# Substitutions in a minibinder against Cas4

The target is the CRISPR-associated exonuclease Cas4.

Target sequence: MIGFGDMITRHLAREKRTKDVGRYYPSEIGGCLRKVWFSYRFPKDVDPEVIKIFHLGNMIHDFVAEVMKSEKNPEVTLVGEEVPFTIEDGDFTISGRIDDIVMLEGEDEKILVEVKSTKMTDILDGPKDEHVMQLQLYMYAMKIFRGIVLYIEKNTLKTKEFEVKYDQNSVNEVMKRFRALHANLKAETVPPAEAKENPDKRWMCKYCDYLEECQRAEIDGN

Starting binder sequence: SLIEGFTEEDDEVLKELLEMLLADDYKSEEFKAFYKRLSKYPGFKEMFQYIDDYGLKLISKIF

Co-folded model of the target and the binder:
Amino acid sequence: MIGFGDMITRHLAREKRTKDVGRYYPSEIGGCLRKVWFSYRFPKDVDPEVIKIFHLGNMIHDFVAEVMKSEKNPEVTLVGEEVPFTIEDGDFTISGRIDDIVMLEGEDEKILVEVKSTKMTDILDGPKDEHVMQLQLYMYAMKIFRGIVLYIEKNTLKTKEFEVKYDQNSVNEVMKRFRALHANLKAETVPPAEAKENPDKRWMCKYCDYLEECQRAEIDGN
Amino acid sequence: SLIEGFTEEDDEVLKELLEMLLADDYKSEEFKAFYKRLSKYPGFKEMFQYIDDYGLKLISKIF
Repeated sequence: MIGFGDMITRHLAREKRTKDVGRYYPSEIGGCLRKVWFSYRFPKDVDPEVIKIFHLGNMIHDFVAEVMKSEKNPEVTLVGEEVPFTIEDGDFTISGRIDDIVMLEGEDEKILVEVKSTKMTDILDGPKDEHVMQLQLYMYAMKIFRGIVLYIEKNTLKTKEFEVKYDQNSVNEVMKRFRALHANLKAETVPPAEAKENPDKRWMCKYCDYLEECQRAEIDGN
Repeated sequence: SLIEGFTEEDDEVLKELLEMLLADDYKSEEFKAFYKRLSKYPGFKEMFQYIDDYGLKLISKIF
């Protein structure tokens, strides 16, 4: 037996990465700020099975970029893919990479495309809030105010897309969350147990890598 | 219950829905009806998206 499963795991393995206070990423803001705070103070390795899921997502992103570059699709021009951005706010930064920037034939307006792989598109009645928040931040950073969340099924390549209108209030709330995270990291104060205290997010605590640390913080009165 | 506001019947529907998902039976009308019933709960919609993002192996941790 050759053991292709082990070969995949070794190929995808990454060295543990430290996190630097003051250097944040859009994907960190949608969940529980206390969990994100712990991830900066007590970083943990990513589960190898989760790394495989992320890699599949990257392969789907590459495929979508390939489609947008195809001579068979002249109505769209891929202006950029994996486009880096940085937002500076006081003494911290938010950085990342935008999946795709496109232009449609006959239009001079650029469009940001956020690609999300999913198992099923039929049940989607709108874009997910976390994905919209990320796209809003990208629109702010790039001064491109038209965006699409593109969902693509991993098994069938079936798609569903939703246009997202720029909303300054959403950006303001996202920036407020990053400022709160940063302030608590600098002050070395544990932020509120956001997911635990929100009935709609409490389920997250069952999957939280920092459940023990969170419980200890409650005991210590922090 | 794992999701705020779930009745015992909602918990049973969730179990059925997740079993159908593990069996790759997510295109049936029964699956869609169960999803629609539970989708009125914001906590369920976020949890379901998390399972979709991070993999079906997380289903065993729900129970």

All structures and binding outcomes here are computed, not measured.

1. Binder L58, in helix 4, rests against target Y207. Is L58I predicted to be the better binder? No, it is predicted comparable, and the starting design remains the incumbent. Isoleucine keeps the contact, so either hydrophobic shape seems to serve here.

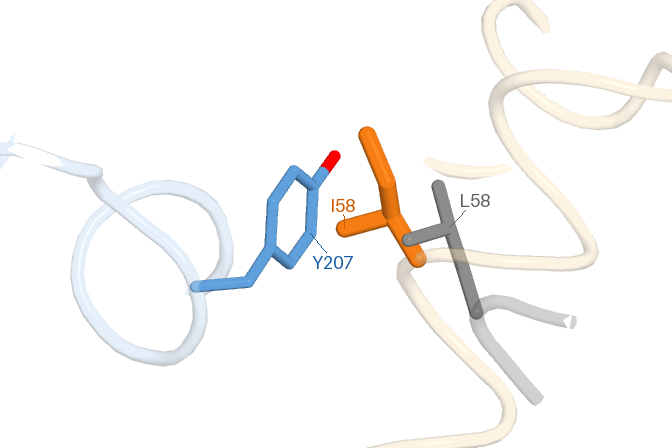
L58I beside target Y207, with the old side chain gray, the new one orange and target residues blue. In every panel, a dashed line is a polar contact in that particular model; some don't hold up in repeat predictions, and the text doesn't count them.

2. Binder E46, in helix 3, touches target W203 and forms a salt bridge with K201, but lies near the like-charged D129. How does E46S affect the favourability of binding? It is predicted to go up, and this variant becomes the incumbent. Serine hydrogen-bonds to target W203 and the D200 backbone. These bonds and the relief of repulsion probably outweigh the lost salt bridge.

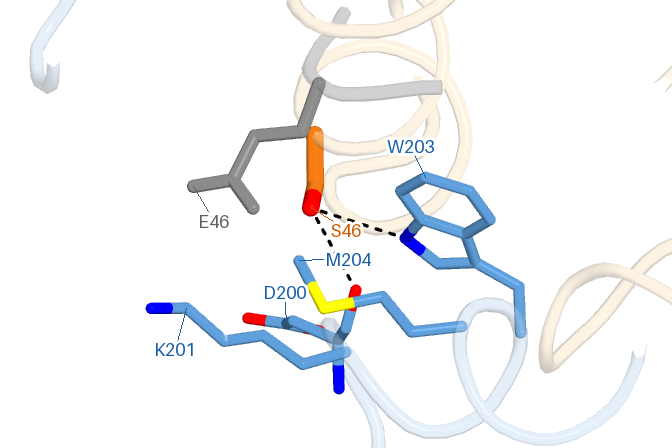
E46S with target D200, K201, W203 and M204.

3. Binder P42, in helix 3, grazes target D200. What verdict does P42T earn? Neutral; predicted binding is flat, and proline stays. Threonine hydrogen-bonds to target D200, but that may be little better than bonding to water.

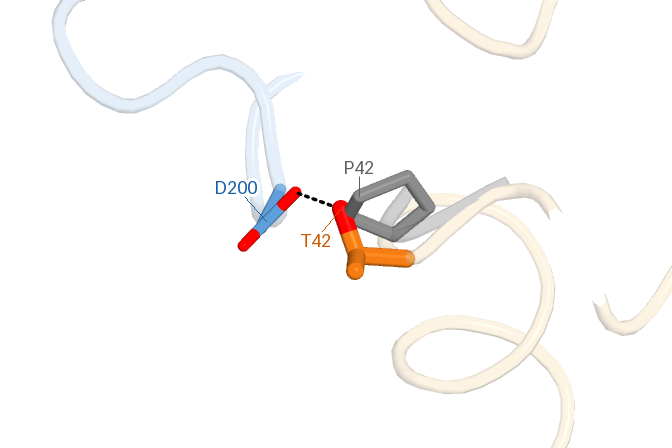
P42T with target D200.

4. Binder I51, in a loop, has no lasting target contact. Is I51F affinity-enhancing, affinity-reducing or affinity-neutral? It is predicted neutral and is not kept. The ring just reaches target M120, while binder D52 loses hydrogen bonds to target T118 and K119, perhaps cancelling any gain.

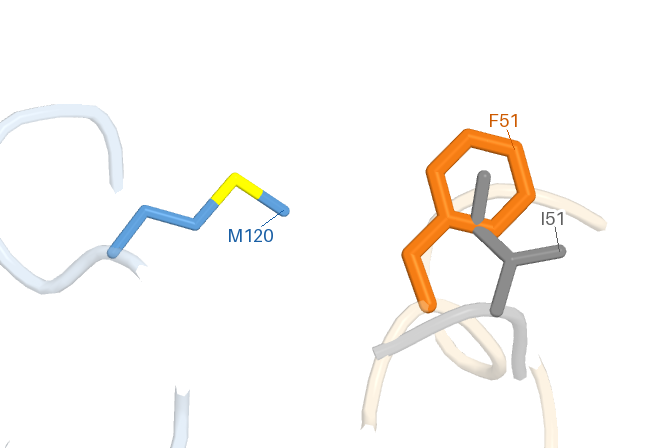
I51F with target M120.

5. Binder K27, in a loop, sits near the like-charged target K158. Which way does binding move with K27Y? Nowhere, by prediction, so lysine stays. Tyrosine only brushes target K119, E153, N155 and T156, and the repulsion it removes is probably weak.

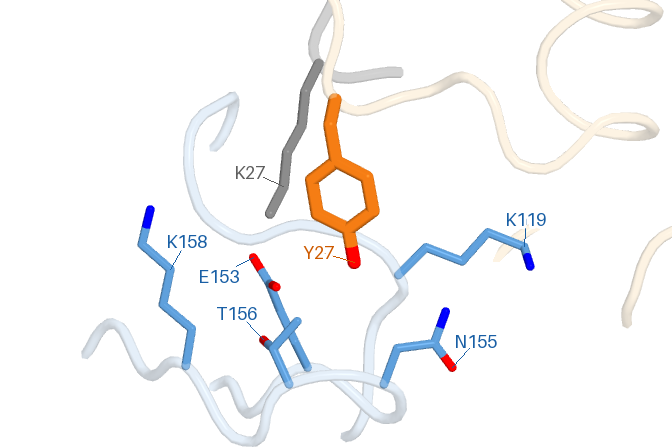
K27Y with target K119, E153, N155, T156 and K158.

6. Binder L21 and Y26 touch target M120, and Y26 hydrogen-bonds to target E153 and the K119 backbone. Binder D52 bonds to target T118, K119 and K128, while binder D53 grazes target I53. Do L21Q, Y26L, D52Q and D53W together strengthen the hold? No, predicted binding weakens, and the incumbent stands. The variant has no reliable modelled placement, so its contacts cannot be read and no single substitution can be blamed.

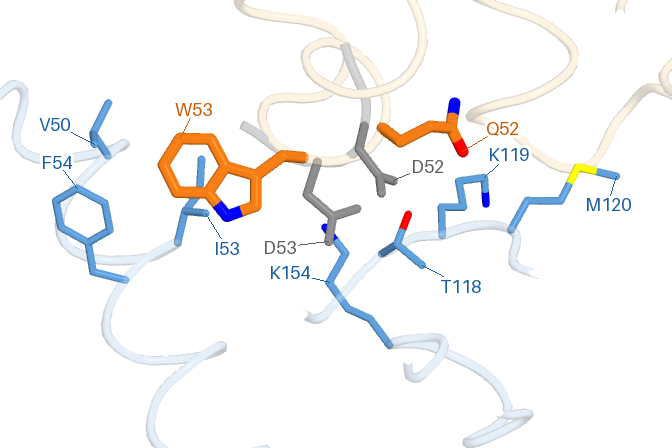
D52Q and D53W with target V50, I53, F54, T118, K119, M120 and K154.

7. Binder Y35 lies against target I123, binder P42 and K57 graze target D200 and E49 respectively, and binder I51 has no steady partner. Is the Y35F, P42S, I51F and K57Y variant predicted to bind better? Yes, and all four enter the incumbent. F35 keeps its contact, S42 hydrogen-bonds to target D200, and F51 meets target M120. Y57 hydrogen-bonds to target D47 and covers E49, V50 and I53. Tyrosine suits such a mixed polar and hydrophobic patch, and I51F alone was neutral, but the credit belongs to the set.

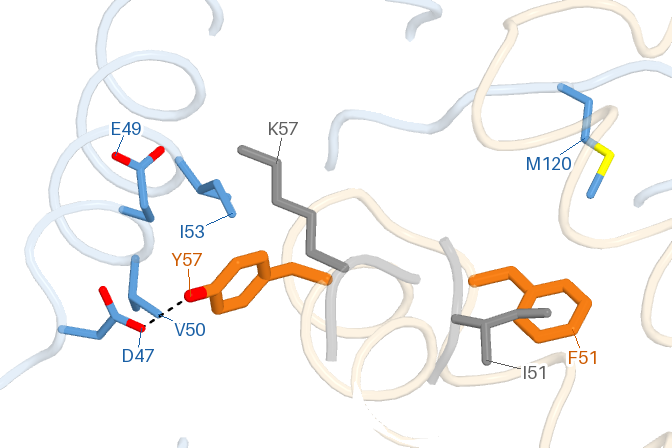
K57Y and I51F with target D47, E49, V50, I53 and M120.

8. Binder D24 forms a salt bridge with target K119, and binder L58 touches target Y207. How do D24E and L58I affect the favourability of binding? It is predicted to go down, and both are dropped. E24 keeps the bridge and hydrogen-bonds to target N155, but I58 loses its contact, and binder G43 loses a backbone bond to target D200. These losses may matter, though L58I alone was harmless in the starting design.

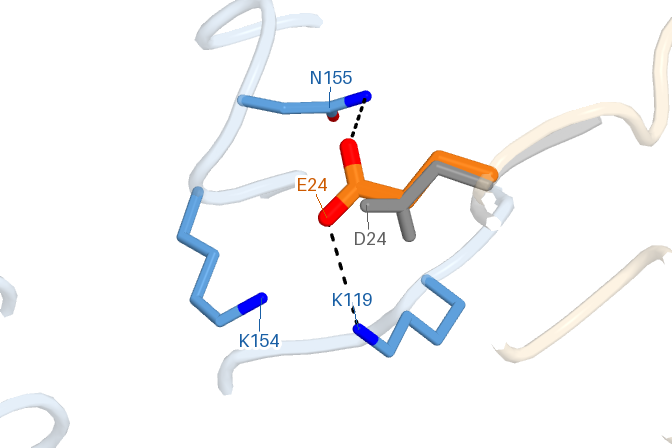
D24E with target K119, K154 and N155.

9. Binder K27 now has no steady target partner. What is the verdict on K27Y in this setting? Neutral; predicted binding is level, and the incumbent stays. Tyrosine hydrogen-bonds to target E153 and leans on K158, a gain possibly offset by losing the bond from binder G43 to target D200.

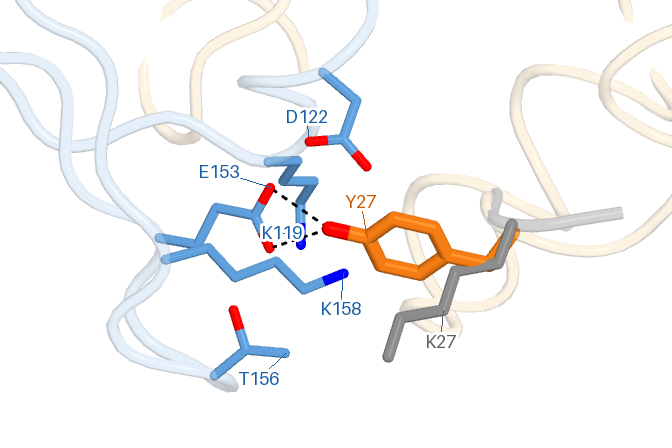
K27Y with target K119, D122, E153, T156 and K158.

10. Binder I59, in helix 4, sits against target W203. Does I59W enhance affinity, reduce it or leave it alone? It reduces predicted affinity and is discarded. Tryptophan contacts target Y207 instead, suggesting that the bulky ring cannot fit where isoleucine meets W203.

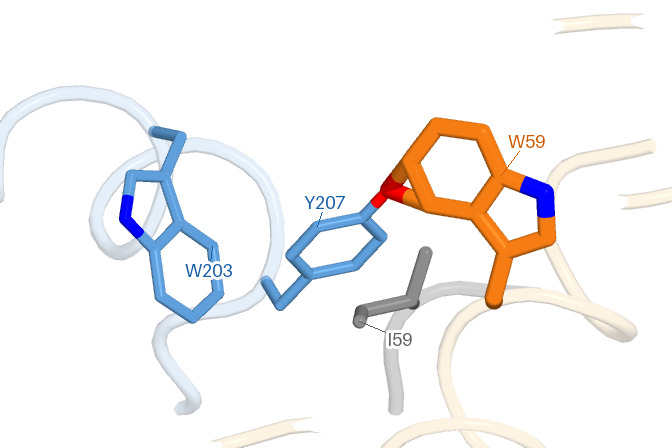
I59W with target W203 and Y207.

11. Binder L2, in the N-terminal loop, touches target K206. Which way does binding move with L2I? Upward, by prediction, making this the incumbent. Isoleucine only skims target W203 and K206, so the contacts do not explain the gain.

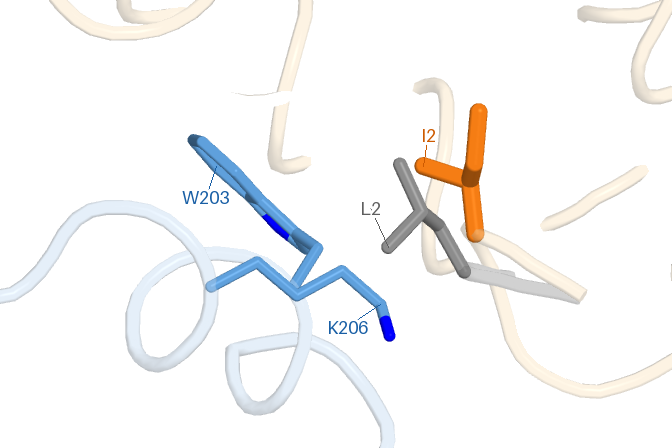
L2I with target W203 and K206.

12. Binder L22, in helix 1, grazes target K119, while binder F34, in helix 2, has no regular target contact. Do L22K and F34K strengthen the hold? Yes, predicted binding strengthens, and both are kept. Neither lysine gains a partner. Elsewhere, binder S46 hydrogen-bonds to target W203, binder Y50 reaches target K128, and the backbones of binder F51 and target K119 bond, while binder F48 and Q49 lose hydrogen bonds. The benefit may come indirectly, from a shift in seating.

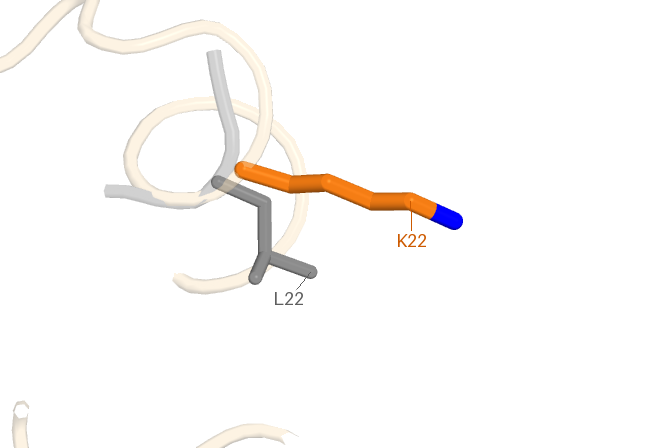
L22K, with no target residue close enough to draw.

13. Binder K27 is again near the positive target K158. Is K27Y predicted to bind better here? No, it is predicted comparable and is not adopted. Tyrosine hydrogen-bonds to target E153 and touches K158, but these contacts apparently add little.

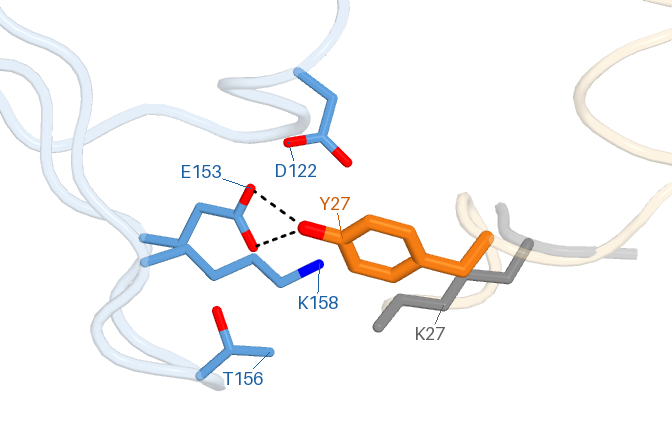
K27Y with target D122, E153, T156 and K158.

14. Binder Y50, in helix 3, spans target K128, W203 and M204, and binder F51 bonds backbone to backbone with target K119. How do Y50N and F51Y affect the favourability of binding? It is predicted to fall sharply, and the incumbent stands. N50 hydrogen-bonds to target K128 but no longer reaches W203 or M204. Y51 touches target M120 and I123, and its backbone bond moves to T118. Losing the large ring at binder position 50 is a plausible cause, though it is not tested alone.

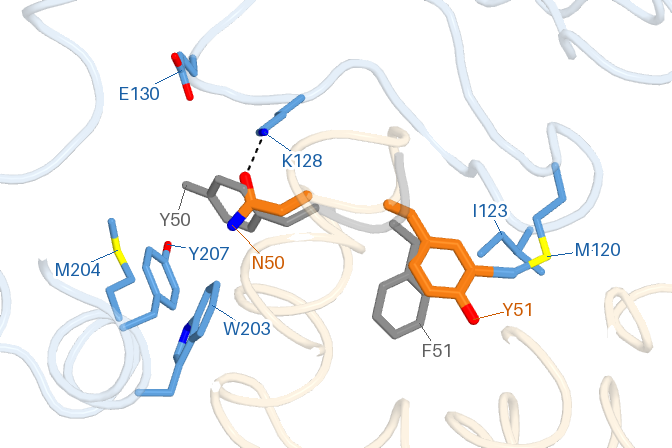
F51Y and Y50N with target M120, I123, K128, E130, W203, M204 and Y207.

15. Binder K27 lies near target K158, and binder E29, in helix 2, has no steady target contact. What verdict do K27Y and E29P earn? Neutral; predicted binding is flat, and neither is kept. Y27 again meets target E153 and K158, and P29 gains no partner. Binder position 27 seems indifferent to this exchange.

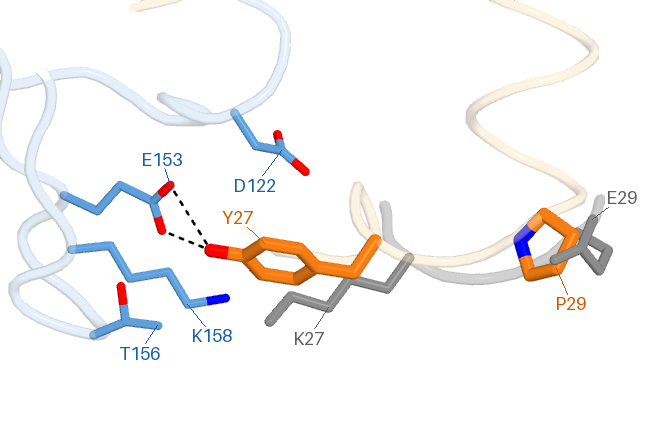
K27Y and E29P with target D122, E153, T156 and K158.

16. Binder I2 skims target W203 and K206, and binder L21, in helix 1, rests on target M120. Is the pair I2R and L21Y affinity-enhancing, affinity-reducing or affinity-neutral? It is predicted strongly affinity-reducing and is dropped. R2 makes the same faint contacts, and Y21 touches target K119 and M120. However, binder I3, Y50 and F51 lose contacts with target W203, K128 and K119 respectively. The ring's bulk, or arginine's charge near target K206, may unsettle the fit.

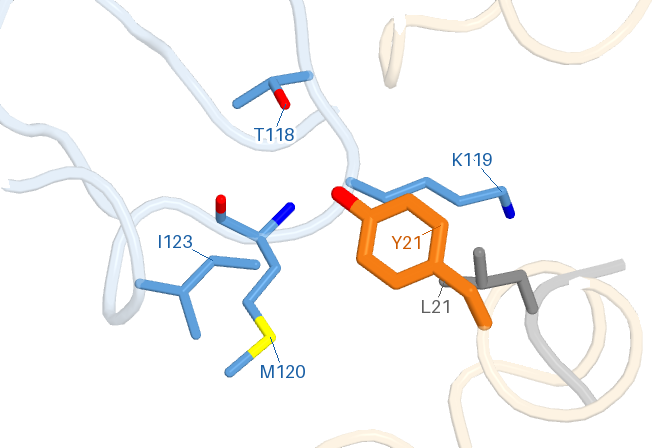
L21Y with target T118, K119, M120 and I123.

17. Binder I3 and I59 touch target W203, and binder G43 grazes target D200 and W203. Binder D53 meets target I53 and forms a salt bridge with target K154. Which way does binding move with I3L, G43L, D53E and I59Q? Steeply downward, by prediction, so none is kept. L3 retains its contact, but Q59 has none. L43 presses on target D200, to which binder S42 and S46 lose their hydrogen bonds. E53 bonds to target K128 and H131 but approaches the like-charged E130. Crowding, repulsion and lost hydrophobic contact could all contribute.

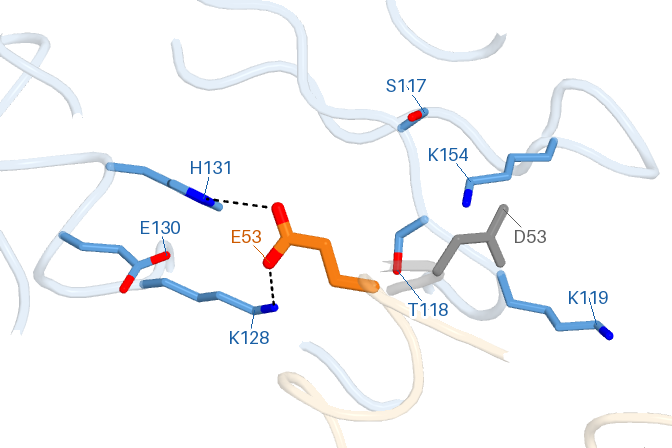
D53E with target S117, T118, K119, K128, E130, H131 and K154.

18. Binder L21 touches target M120, and binder I62, in helix 4, lies against target K206 and Y207. Do L21E and I62M strengthen the hold? No, predicted binding is much weaker, and the incumbent stays. M62 keeps the same partners, and E21 adds a salt bridge to target K119. Yet binder Y50, F51 and D53 lose contacts with target K128, K119 and I53 respectively. A charge beside the hydrophobic target M120 may be costly, but the two effects are not separated.

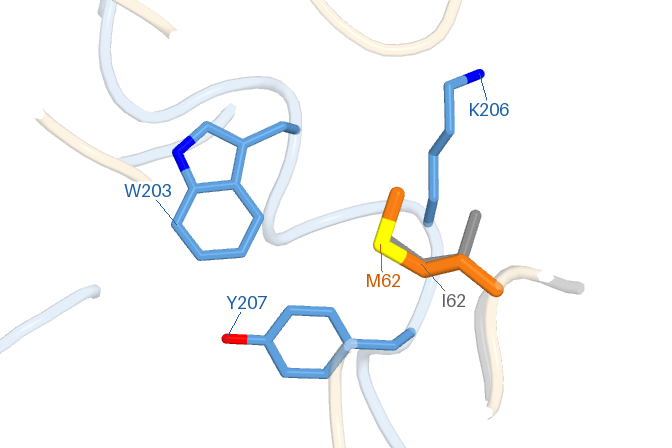
I62M with target W203, K206 and Y207.

The best design is variant 12, carrying L2I, L22K, F34K, Y35F, P42S, E46S, I51F and K57Y. It is predicted to bind far better than the starting design, with a confidently modelled interface.

Final binder sequence: SIIEGFTEEDDEVLKELLEMLKADDYKSEEFKAKFKRLSKYSGFKSMFQYFDDYGLYLISKIF

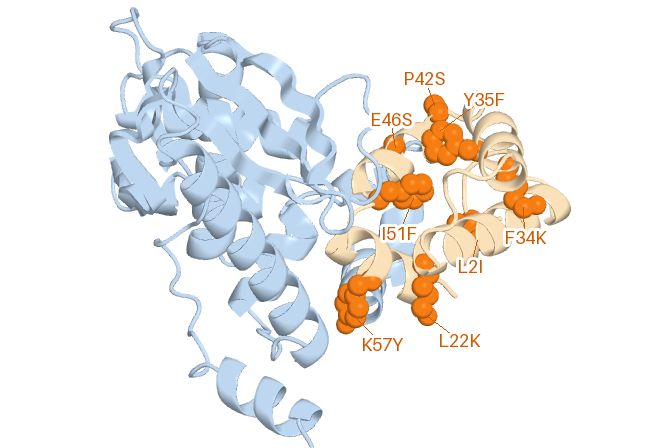
The final complex, with the target pale blue, the binder pale orange and side chains that differ from the start as orange spheres.

The predictions favour hydrophobic cover over three target patches. Binder I3, M47, Y50, L58, I59 and I62 cover the patch around target W203 and Y207. Binder L21, Y26, F31, F35 and F48 cover target M120 and I123. Binder Y54 and Y57 cover target V50, I53 and F54. Around these, binder E4, D24, D53 and K61 pair with the opposite charges of target R202, K119, K154 and D209.

Single substitutions give the clearest computed preferences: a small hydrogen-bonding serine over glutamate at binder position 46, isoleucine over leucine at 2, and isoleucine over tryptophan at 59. Combined substitutions suggest, less firmly, keeping leucine at 21, glycine at 43 and large aromatic rings at 50 and 57. The predictions discourage crowding target D200 and W203, or trading hydrophobic cover for polar side chains. Extra hydrogen bonds alone, as from Y27 or T42 of the binder, bring no predicted gain.